User: My starting design is a nanobody against a ribbon-helix-helix domain-containing protein from Alphaproteobacteria. How does it sit?

Target: MSRERKHSLAIAGHRTSVSLEEPFWAALKVIAAQERRTLAALVADVDSHRGEANLSSALRLHVLAHYQRLAGRG

Nanobody: QVQLQESGGGLVQPGGSLRLSCAASGSSISTLVLGWYRQAPGKQRELVAAIDFLGYTDYADSVKGRFTISRDNAKNTVYLQMNSLKPEDTAVYYCTALDLRKASFYWGQGTQVTVSS

Modelled complex:
């Protein structure tokens, strides 16, 4: 049920594999589309700012933080 | 917990249209990110369309211009309008929800769409 799926991305000419649950991945795609940027660019940005967190955890937090900020504004 | 129930699937000829519905219970969809996935026999499940609670959407390239995802918060229902259907759209279609407050997600049981002459 709560299964991560591997997603392959091309970032700056390199293949990067990200394991993330499909509903979180779908949310990332919506966020990238909203910001008029590629999913690869969004993932690269999160990756560059994640500090000690692994990439999958940083991406989940990015999704949650993004929507928590927007819900709080309403 | 959220429960999702798909309906509206069936057999349709190429070029035809279907509207899938996904009724949610147990929680309001007004704070959920919603999506439709599909899985054809022998293939991996793929994202078809997603919509957030602000109305922003994303679609698979293969369905852009033909499929439209929408939500009706008053009816607690998400829809997938499928136009100009092709045999390659044949699949089981699943509704999904991501609950951002609980960091949890849910799947429906699926509805079969068959596009055949």
């Amino acid at each position: 049920m709560s299964r991560e799926r591997k997603h392959s991305l091309a970032i700056a000419g390199h293949r990067t594999s990200v394991s993330l649950e499909e509903p979180f991945w779908a949310a990332l795609k919506v966020i990238a589309a909203q910001e008029r940027r590629t999913l690869a660019a969004l993932v690269a940005d999160v990756d560059s700012h994640r500090g000690e967190a692994n990439l999958s955890s940083a991406l989940r937090l990015h999704v949650l933080a993004h929507y928590q900020r927007l819900a709080g504004r309403g | 917990q959220v429960q999702l129930q798909e309906s509206g699937g069936g057999l349709v000829q190429p070029g035809g249209s279907l509207r899938l519905s996904c009724a949610a219970s147990g929680s309001s969809i007004s704070t959920l990110v919603l999506g439709w996935y599909r899985q054809a026999p022998g293939k991996q499940r793929e994202l078809v369309a997603a919509i957030d609670f602000l109305g922003y959407t994303d679609y698979a390239d293969s369905v852009k211009g033909r499929f439209t995802i929408s939500r009706d918060n008053a009816k607690n229902t998400v829809y997938l309008q499928m136009n100009s259907l092709k045999p390659e759209d044949t699949a089981v279609y699943y509704c999904t929800a991501l609950d951002l407050r609980k960091a949890s997600f849910y799947w429906g049981q699926g509805t079969q769409v068959t596009v055949s002459s």

Advisor: Every structure and binding outcome here is computed, not measured. Numbering is sequential along each chain, with no antibody scheme.

The nanobody lies across the target's helices. Its CDR2 meets target Val30, Gln34, Tyr67, Leu70 and Ala71, while CDR3 covers Pro23, Phe24, Leu64 and Tyr67. Framework Tyr37 hydrogen-bonds to the backbone of target Glu22, and framework Arg45 forms a salt bridge with that glutamate. This design is the reference until a mutant beats it.

User: Would you expect leucine in place of Asp52 to help this binder engage the target?

Advisor: No, it should hinder engagement. This CDR2 aspartate touches target Val30 and hydrogen-bonds to target Tyr67. Leucine's side chain cannot make that bond, which may be why the mutant has no reliable pose.

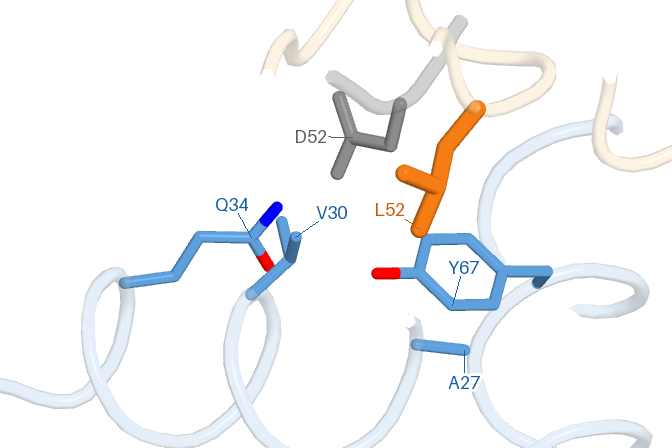
Leucine in place of Asp52, with the old side chain gray, the new one orange, and target residues, including Val30 and Tyr67, blue. These views use one predicted model apiece and draw its polar contacts as dashes; the text goes by what most predictions agree on, which may be fewer bonds.

User: Explain what this set does to binding: tyrosine in place of Phe53, isoleucine in place of Leu54, phenylalanine in place of Tyr56 and leucine in place of Phe105.

Advisor: It impairs predicted binding. The three CDR2 originals touch target Tyr67, Ala71, Leu70 and Gln34, and CDR3's Phe105 touches Glu21 and Pro23. The edits look conservative, yet no convincing complex emerges, and none can be singled out.

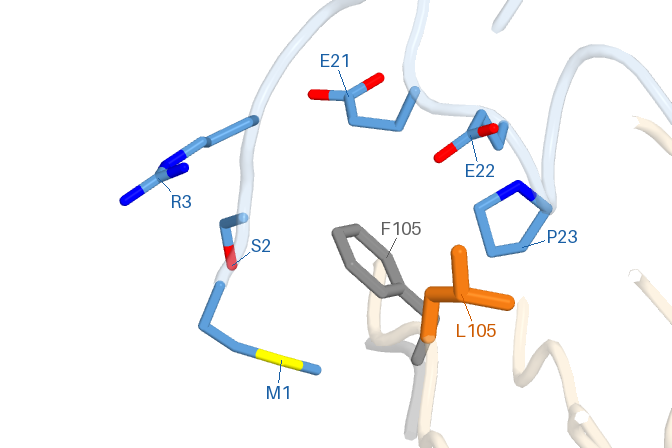
Leucine in place of Phe105, overlaid on the reference pose near target Glu21 and Pro23.

User: Would ordering arginine in place of Asp52, proline in place of Phe53, isoleucine in place of Leu54 and proline in place of Tyr106 give me a better binder?

Advisor: No, a worse binder is predicted, with uncertain placement. The edits remove both a hydrogen-bond partner and a packing partner of target Tyr67, and prolines constrain the backbone. Any of these could contribute.

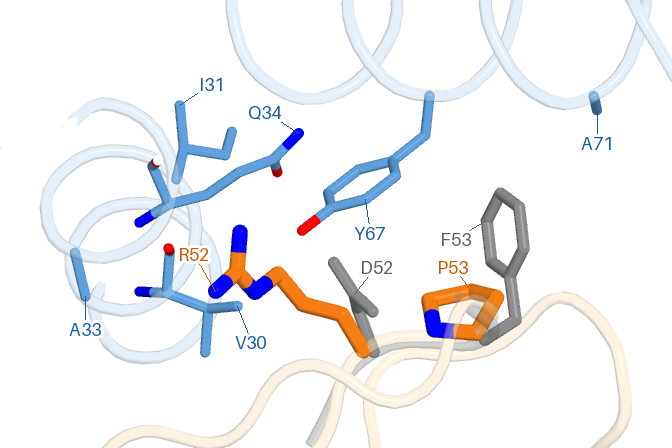
Arginine in place of Asp52 and proline in place of Phe53, overlaid on the reference pose near target Val30 and Tyr67.

User: Quick sanity check on isoleucine in place of Asp52: gain, loss, or wash?

Advisor: A predicted loss, again without a dependable pose. Two hydrophobic shapes have now fared badly, suggesting that packing against target Val30 cannot replace the hydrogen bond to target Tyr67.

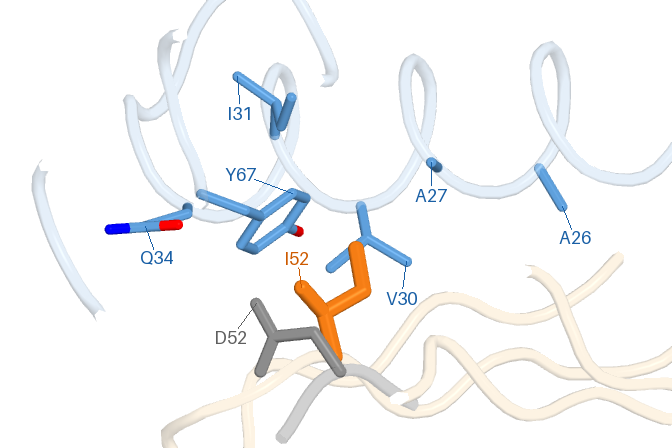
Isoleucine in place of Asp52, overlaid on the reference pose near target Val30 and Tyr67.

User: Predict the consequence of phenylalanine in place of Tyr106 for target engagement.

Advisor: Probably no change in engagement. Neither ring makes lasting target contact from this CDR3 position, so the hydroxyl seems dispensable. Neighboring Phe105 picks up target Phe24, without evident benefit.

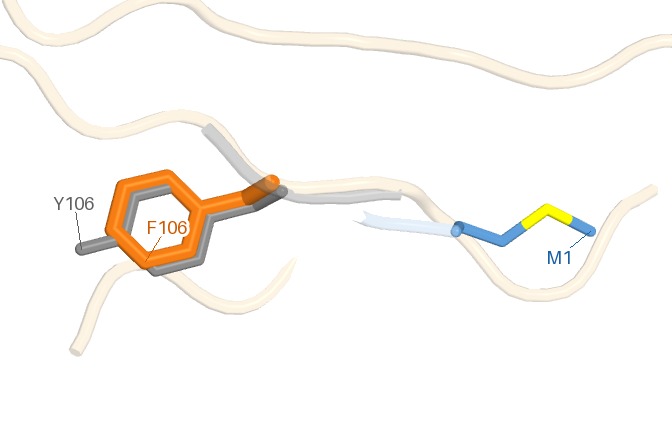
Phenylalanine in place of Tyr106, with target Met1.

User: Would you expect histidine in place of Phe105 to help?

Advisor: No, it should hinder engagement. Phenylalanine rests against target Glu21 and Pro23, whereas the mutant finds no clear placement. A smaller, more polar ring is presumably a poorer cover for the proline.

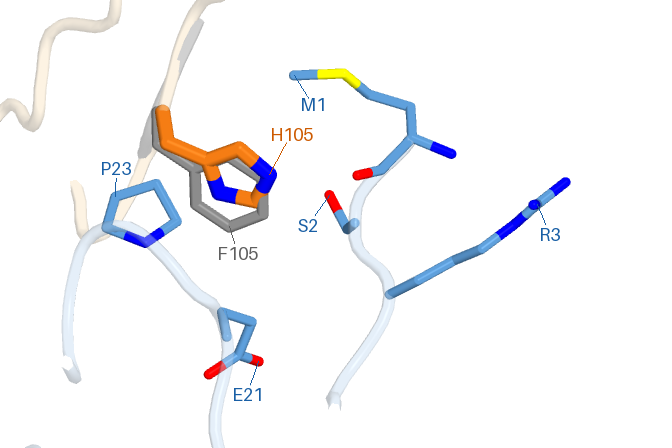
Histidine in place of Phe105, overlaid on the reference pose near target Glu21 and Pro23.

User: Explain what aspartate in place of Leu54 does to binding.

Advisor: It impairs modelled binding and leaves the pose uncertain. This CDR2 leucine lies against target Leu70, where a carboxylate would likely give up water with no polar partner in return.

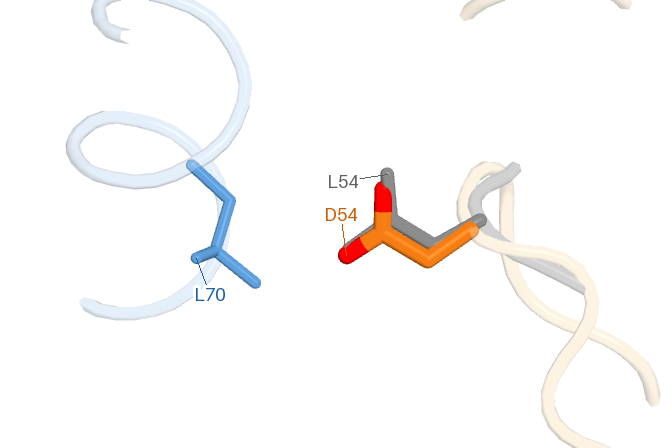
Aspartate in place of Leu54, overlaid on the reference pose near target Leu70.

User: Would ordering phenylalanine in place of Leu100 give me a better binder?

Advisor: Yes, a far better binder is predicted. The CDR3 leucine touches target Leu64 and Tyr67. Phenylalanine reaches Tyr67, Gln68 and Ala71, and its backbone hydrogen-bonds to Gln68. Binder Phe53 also gains target Leu70, and binder Phe105 gains target Phe24. The broad ring seems to cover this helix more fully. This mutant becomes the reference.

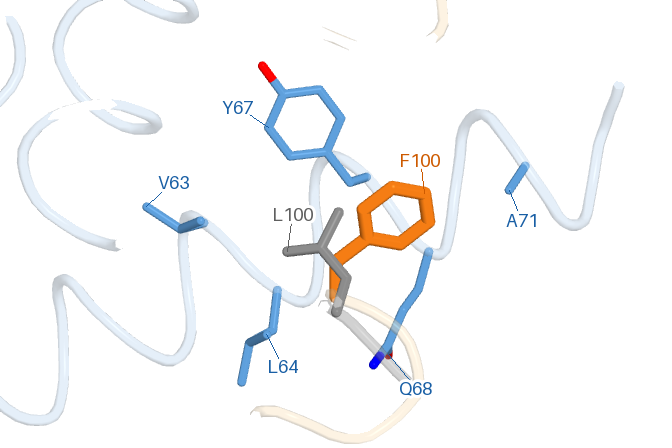
Phenylalanine in place of Leu100, with target Leu64, Tyr67, Gln68 and Ala71.

User: Quick check on leucine in place of Phe105, alone: gain, loss, or wash?

Advisor: A predicted wash. Leucine keeps the ring's contacts with target Glu21, Pro23 and Phe24, so a nonpolar side chain apparently need not be aromatic here. In the framework, Trp107 gains target Pro23 while Leu47 loses target Lys29. The reference keeps Phe105.

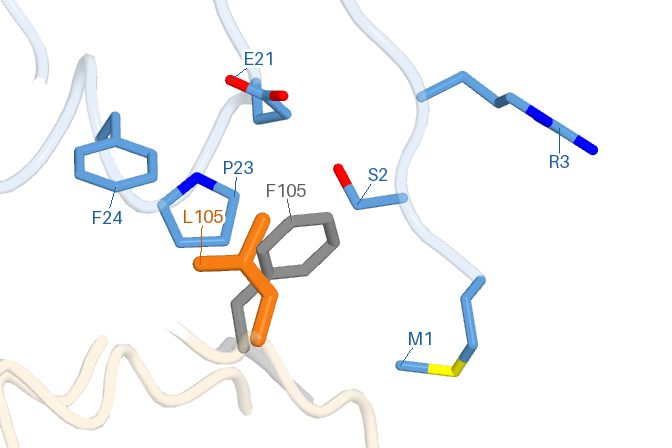
Leucine in place of Phe105, with target Glu21, Pro23 and Phe24.

User: Predict the consequence of valine in place of Phe100.

Advisor: Probably weaker engagement. Valine retains target Tyr67 and the backbone hydrogen bond to Gln68, but no longer packs against Gln68 or Ala71. Since the bond survives, the ring's reach is likely what matters. New framework contacts with target Pro23 and Ala26 do not compensate.

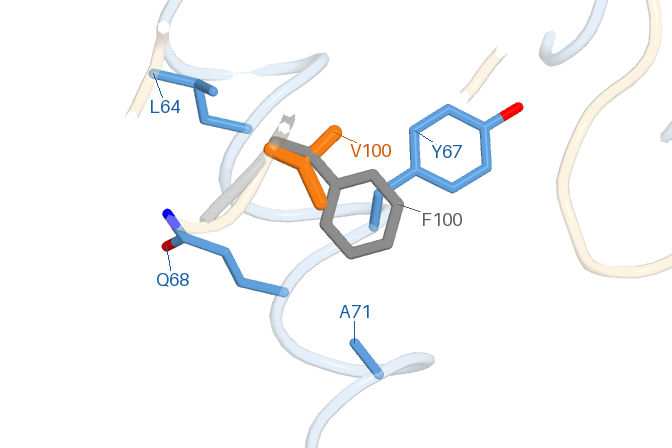
Valine in place of Phe100, with target Tyr67, Gln68 and Ala71.

User: Would you expect histidine in place of Phe105 to help, now that Phe100 is present?

Advisor: No, it should hinder engagement greatly. Histidine holds none of phenylalanine's contacts with target Glu21, Pro23 and Phe24, and binder Phe53 loses target Leu70. Given leucine's result, polarity seems a likelier problem than size.

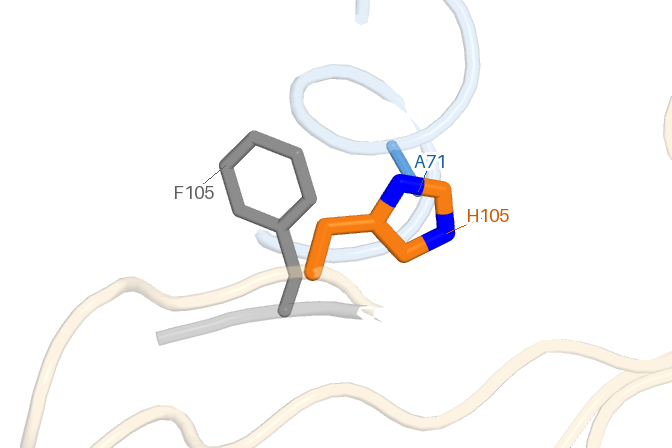
Histidine in place of Phe105, with the old binder overlaid on the new pose and target Ala71 drawn.

User: Explain what this set does: methionine in place of Ala50, tyrosine in place of Ala97, valine in place of Phe100 and methionine in place of Phe105.

Advisor: It severely impairs predicted binding, leaving no credible pose. Binder Ala50 grazes target Ala26 and Val30, and binder Ala97 grazes Pro23, so bulkier residues might crowd the interface. Valine at 100 is already unfavorable alone, but the other edits' shares are unknown.

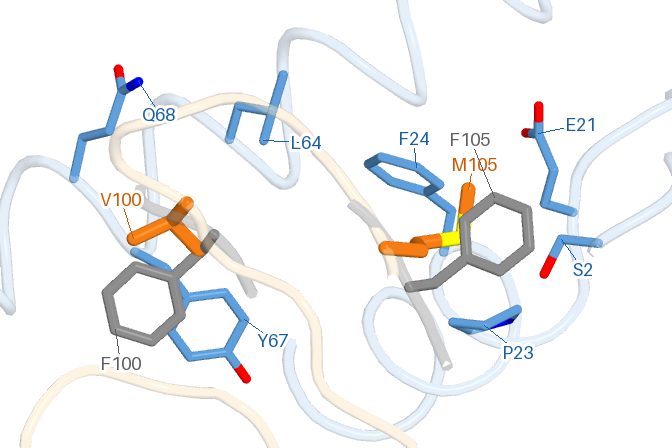
Methionine in place of Phe105 and valine in place of Phe100, with target Pro23, Phe24 and Tyr67.

User: Would ordering arginine in place of Phe105 give me a better binder?

Advisor: No, a far worse binder is predicted. Target Glu21 could in principle offer a salt bridge, but no stable placement appears. Covering nonpolar target Pro23 and Phe24 evidently matters more.

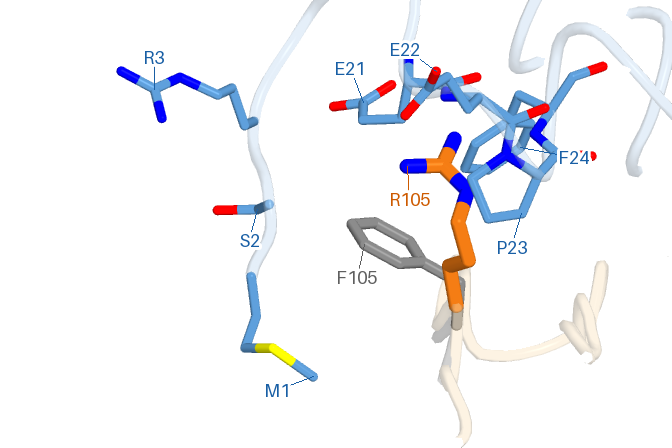
Arginine in place of Phe105, overlaid on the reference pose near target Glu21, Pro23 and Phe24.

User: Proline in place of Leu54: gain, loss, or wash?

Advisor: A predicted wash. Leucine sits against target Leu70, while proline only brushes it and Tyr67, and binder Phe105 loses target Phe24. Close packing at 54 therefore looks optional, and aspartate's trouble may lie in its charge.

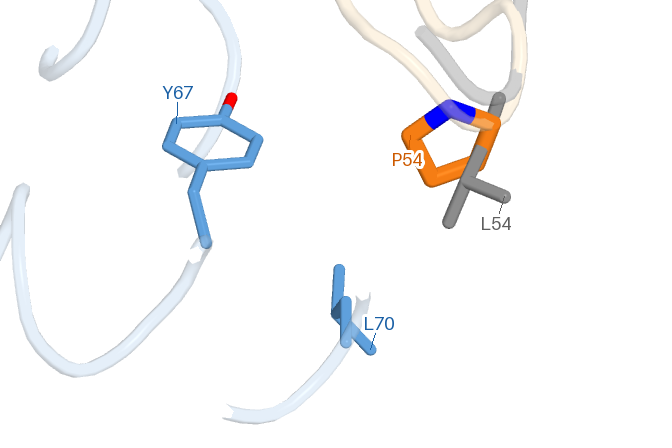
Proline in place of Leu54, with target Tyr67 and Leu70.

User: Predict the consequence of serine in place of Ala50, glycine in place of Asp52, aspartate in place of Leu98 and aspartate in place of Phe100.

Advisor: Probably much weaker engagement, with no trustworthy pose. Glycine cannot supply the side-chain bond to target Tyr67, and charges replace the CDR3 residues covering target Pro23, Phe24, Tyr67 and Ala71. These plausible costs cannot be separated.

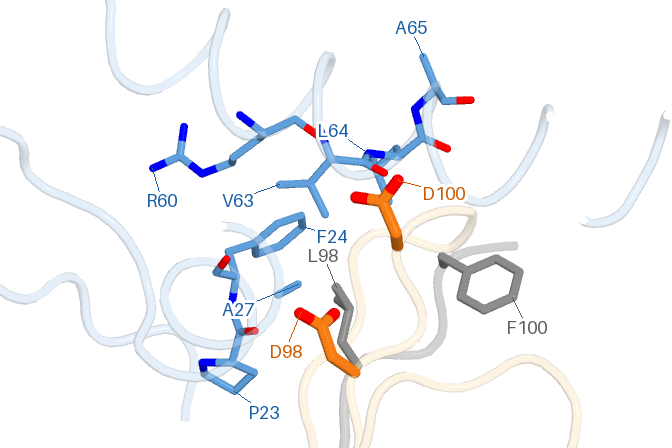
Aspartate in place of both Leu98 and Phe100, overlaid on the reference pose near target Pro23, Phe24 and Leu64.

User: Would you expect leucine in place of Val33 to help?

Advisor: Yes, it should help. This CDR1 residue keeps target Ala27 and trades Tyr67 for Val30. Binder Phe100 gains target Val63 and Leu64 while losing Ala71, framework Gln44 reaches target Arg5, and framework Leu47 loses Lys29. The longer side chain may seat the nanobody more snugly. This mutant is the new reference.

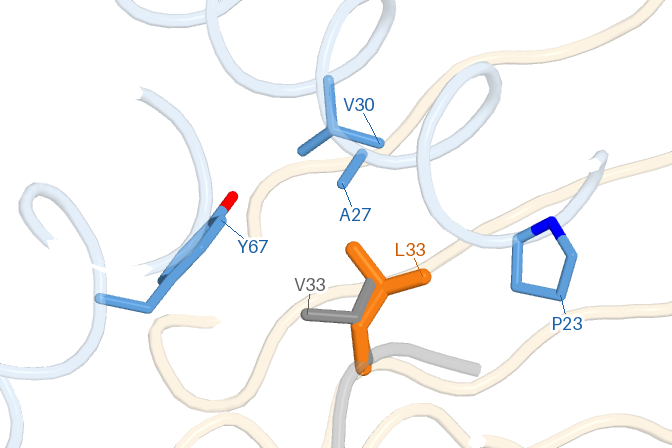
Leucine in place of Val33, with target Ala27, Val30 and Tyr67.

User: Explain what this set does: methionine in place of Thr57, glutamate in place of Asp58, tryptophan in place of Leu98 and tryptophan in place of Phe105.

Advisor: It sharply impairs modelled binding, and the pose becomes unreliable. Binder Leu98 and Phe105 both cover target Pro23 and Phe24, where two tryptophans may not fit. The CDR2 edits, beside target Val30, could also contribute.

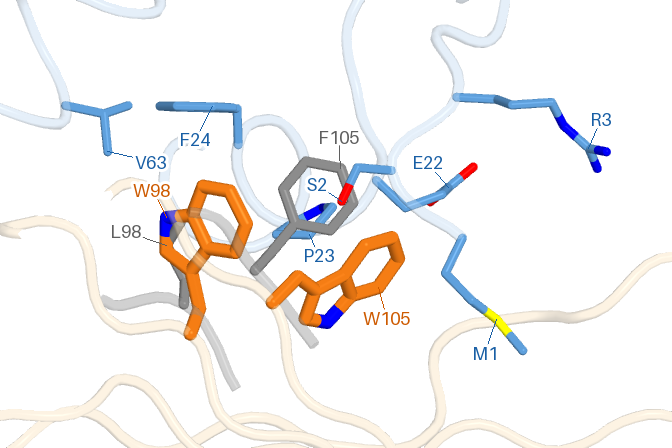
Tryptophan in place of both Leu98 and Phe105, with target Pro23 and Phe24.

User: Would ordering tyrosine in place of Leu32, isoleucine in place of Leu54, glycine in place of Tyr56 and valine in place of Asp58 give me a better binder?

Advisor: Yes, a better binder is predicted. Binder position 32 stays off the target, Ile54 keeps target Leu70, and Gly56 only skims the Gln34 that tyrosine leaned on. Val58 retains target Lys29 and Val30, and binder Leu33 gains target Ala26. Valine may suit that nonpolar surface better than aspartate, but no edit can be credited individually. All four carry forward.

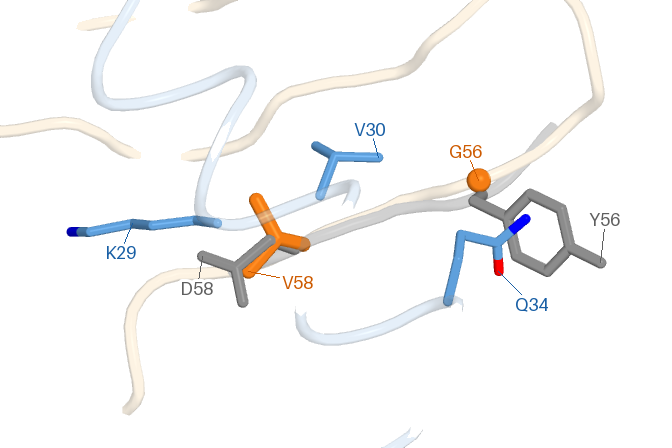
Valine in place of Asp58 and glycine in place of Tyr56, with target Lys29, Val30 and Gln34.

User: Which design is best overall?

Advisor: That last mutant, which has a confidently modelled interface and is predicted to bind far better than the start. It carries Tyr32, Leu33, Ile54, Gly56, Val58 and Phe100.

Final design: QVQLQESGGGLVQPGGSLRLSCAASGSSISTYLLGWYRQAPGKQRELVAAIDFIGGTVYADSVKGRFTISRDNAKNTVYLQMNSLKPEDTAVYYCTALDFRKASFYWGQGTQVTVSS

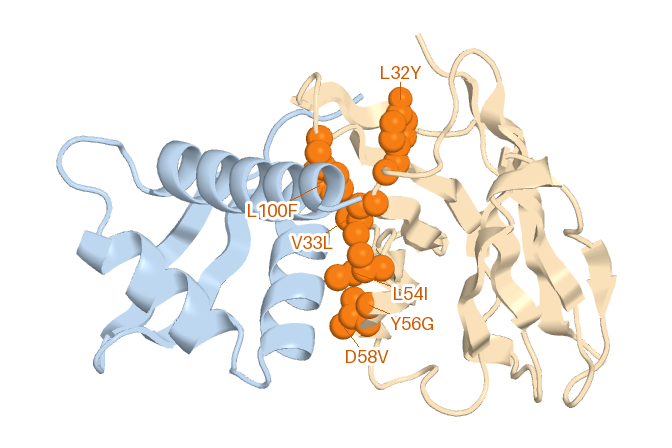
The final complex, with the target pale blue, the binder pale orange and the side chains that differ from the start as orange spheres.

User: What does this target want from a binder?

Advisor: The predictions favor nonpolar coverage of its helices with a few polar anchors. On the binder, that means a broad ring at 100 against target Val63, Leu64 and Tyr67, leucine at 33 against Ala26 and Ala27, and phenylalanine or leucine at 105 over Pro23. Aspartate is favored at 52, where it hydrogen-bonds to target Tyr67.

Binder Phe53 and Leu98 add packing, while Tyr37, Gln44 and Arg45 hold target Glu22 and Arg5, though none is tested alone. Binder position 54 tolerates several nonpolar shapes, and Val58 fits as part of a set.

The predictions argue against leucine or isoleucine at 52, aspartate at 54, a small side chain at 100, and histidine or arginine at 105.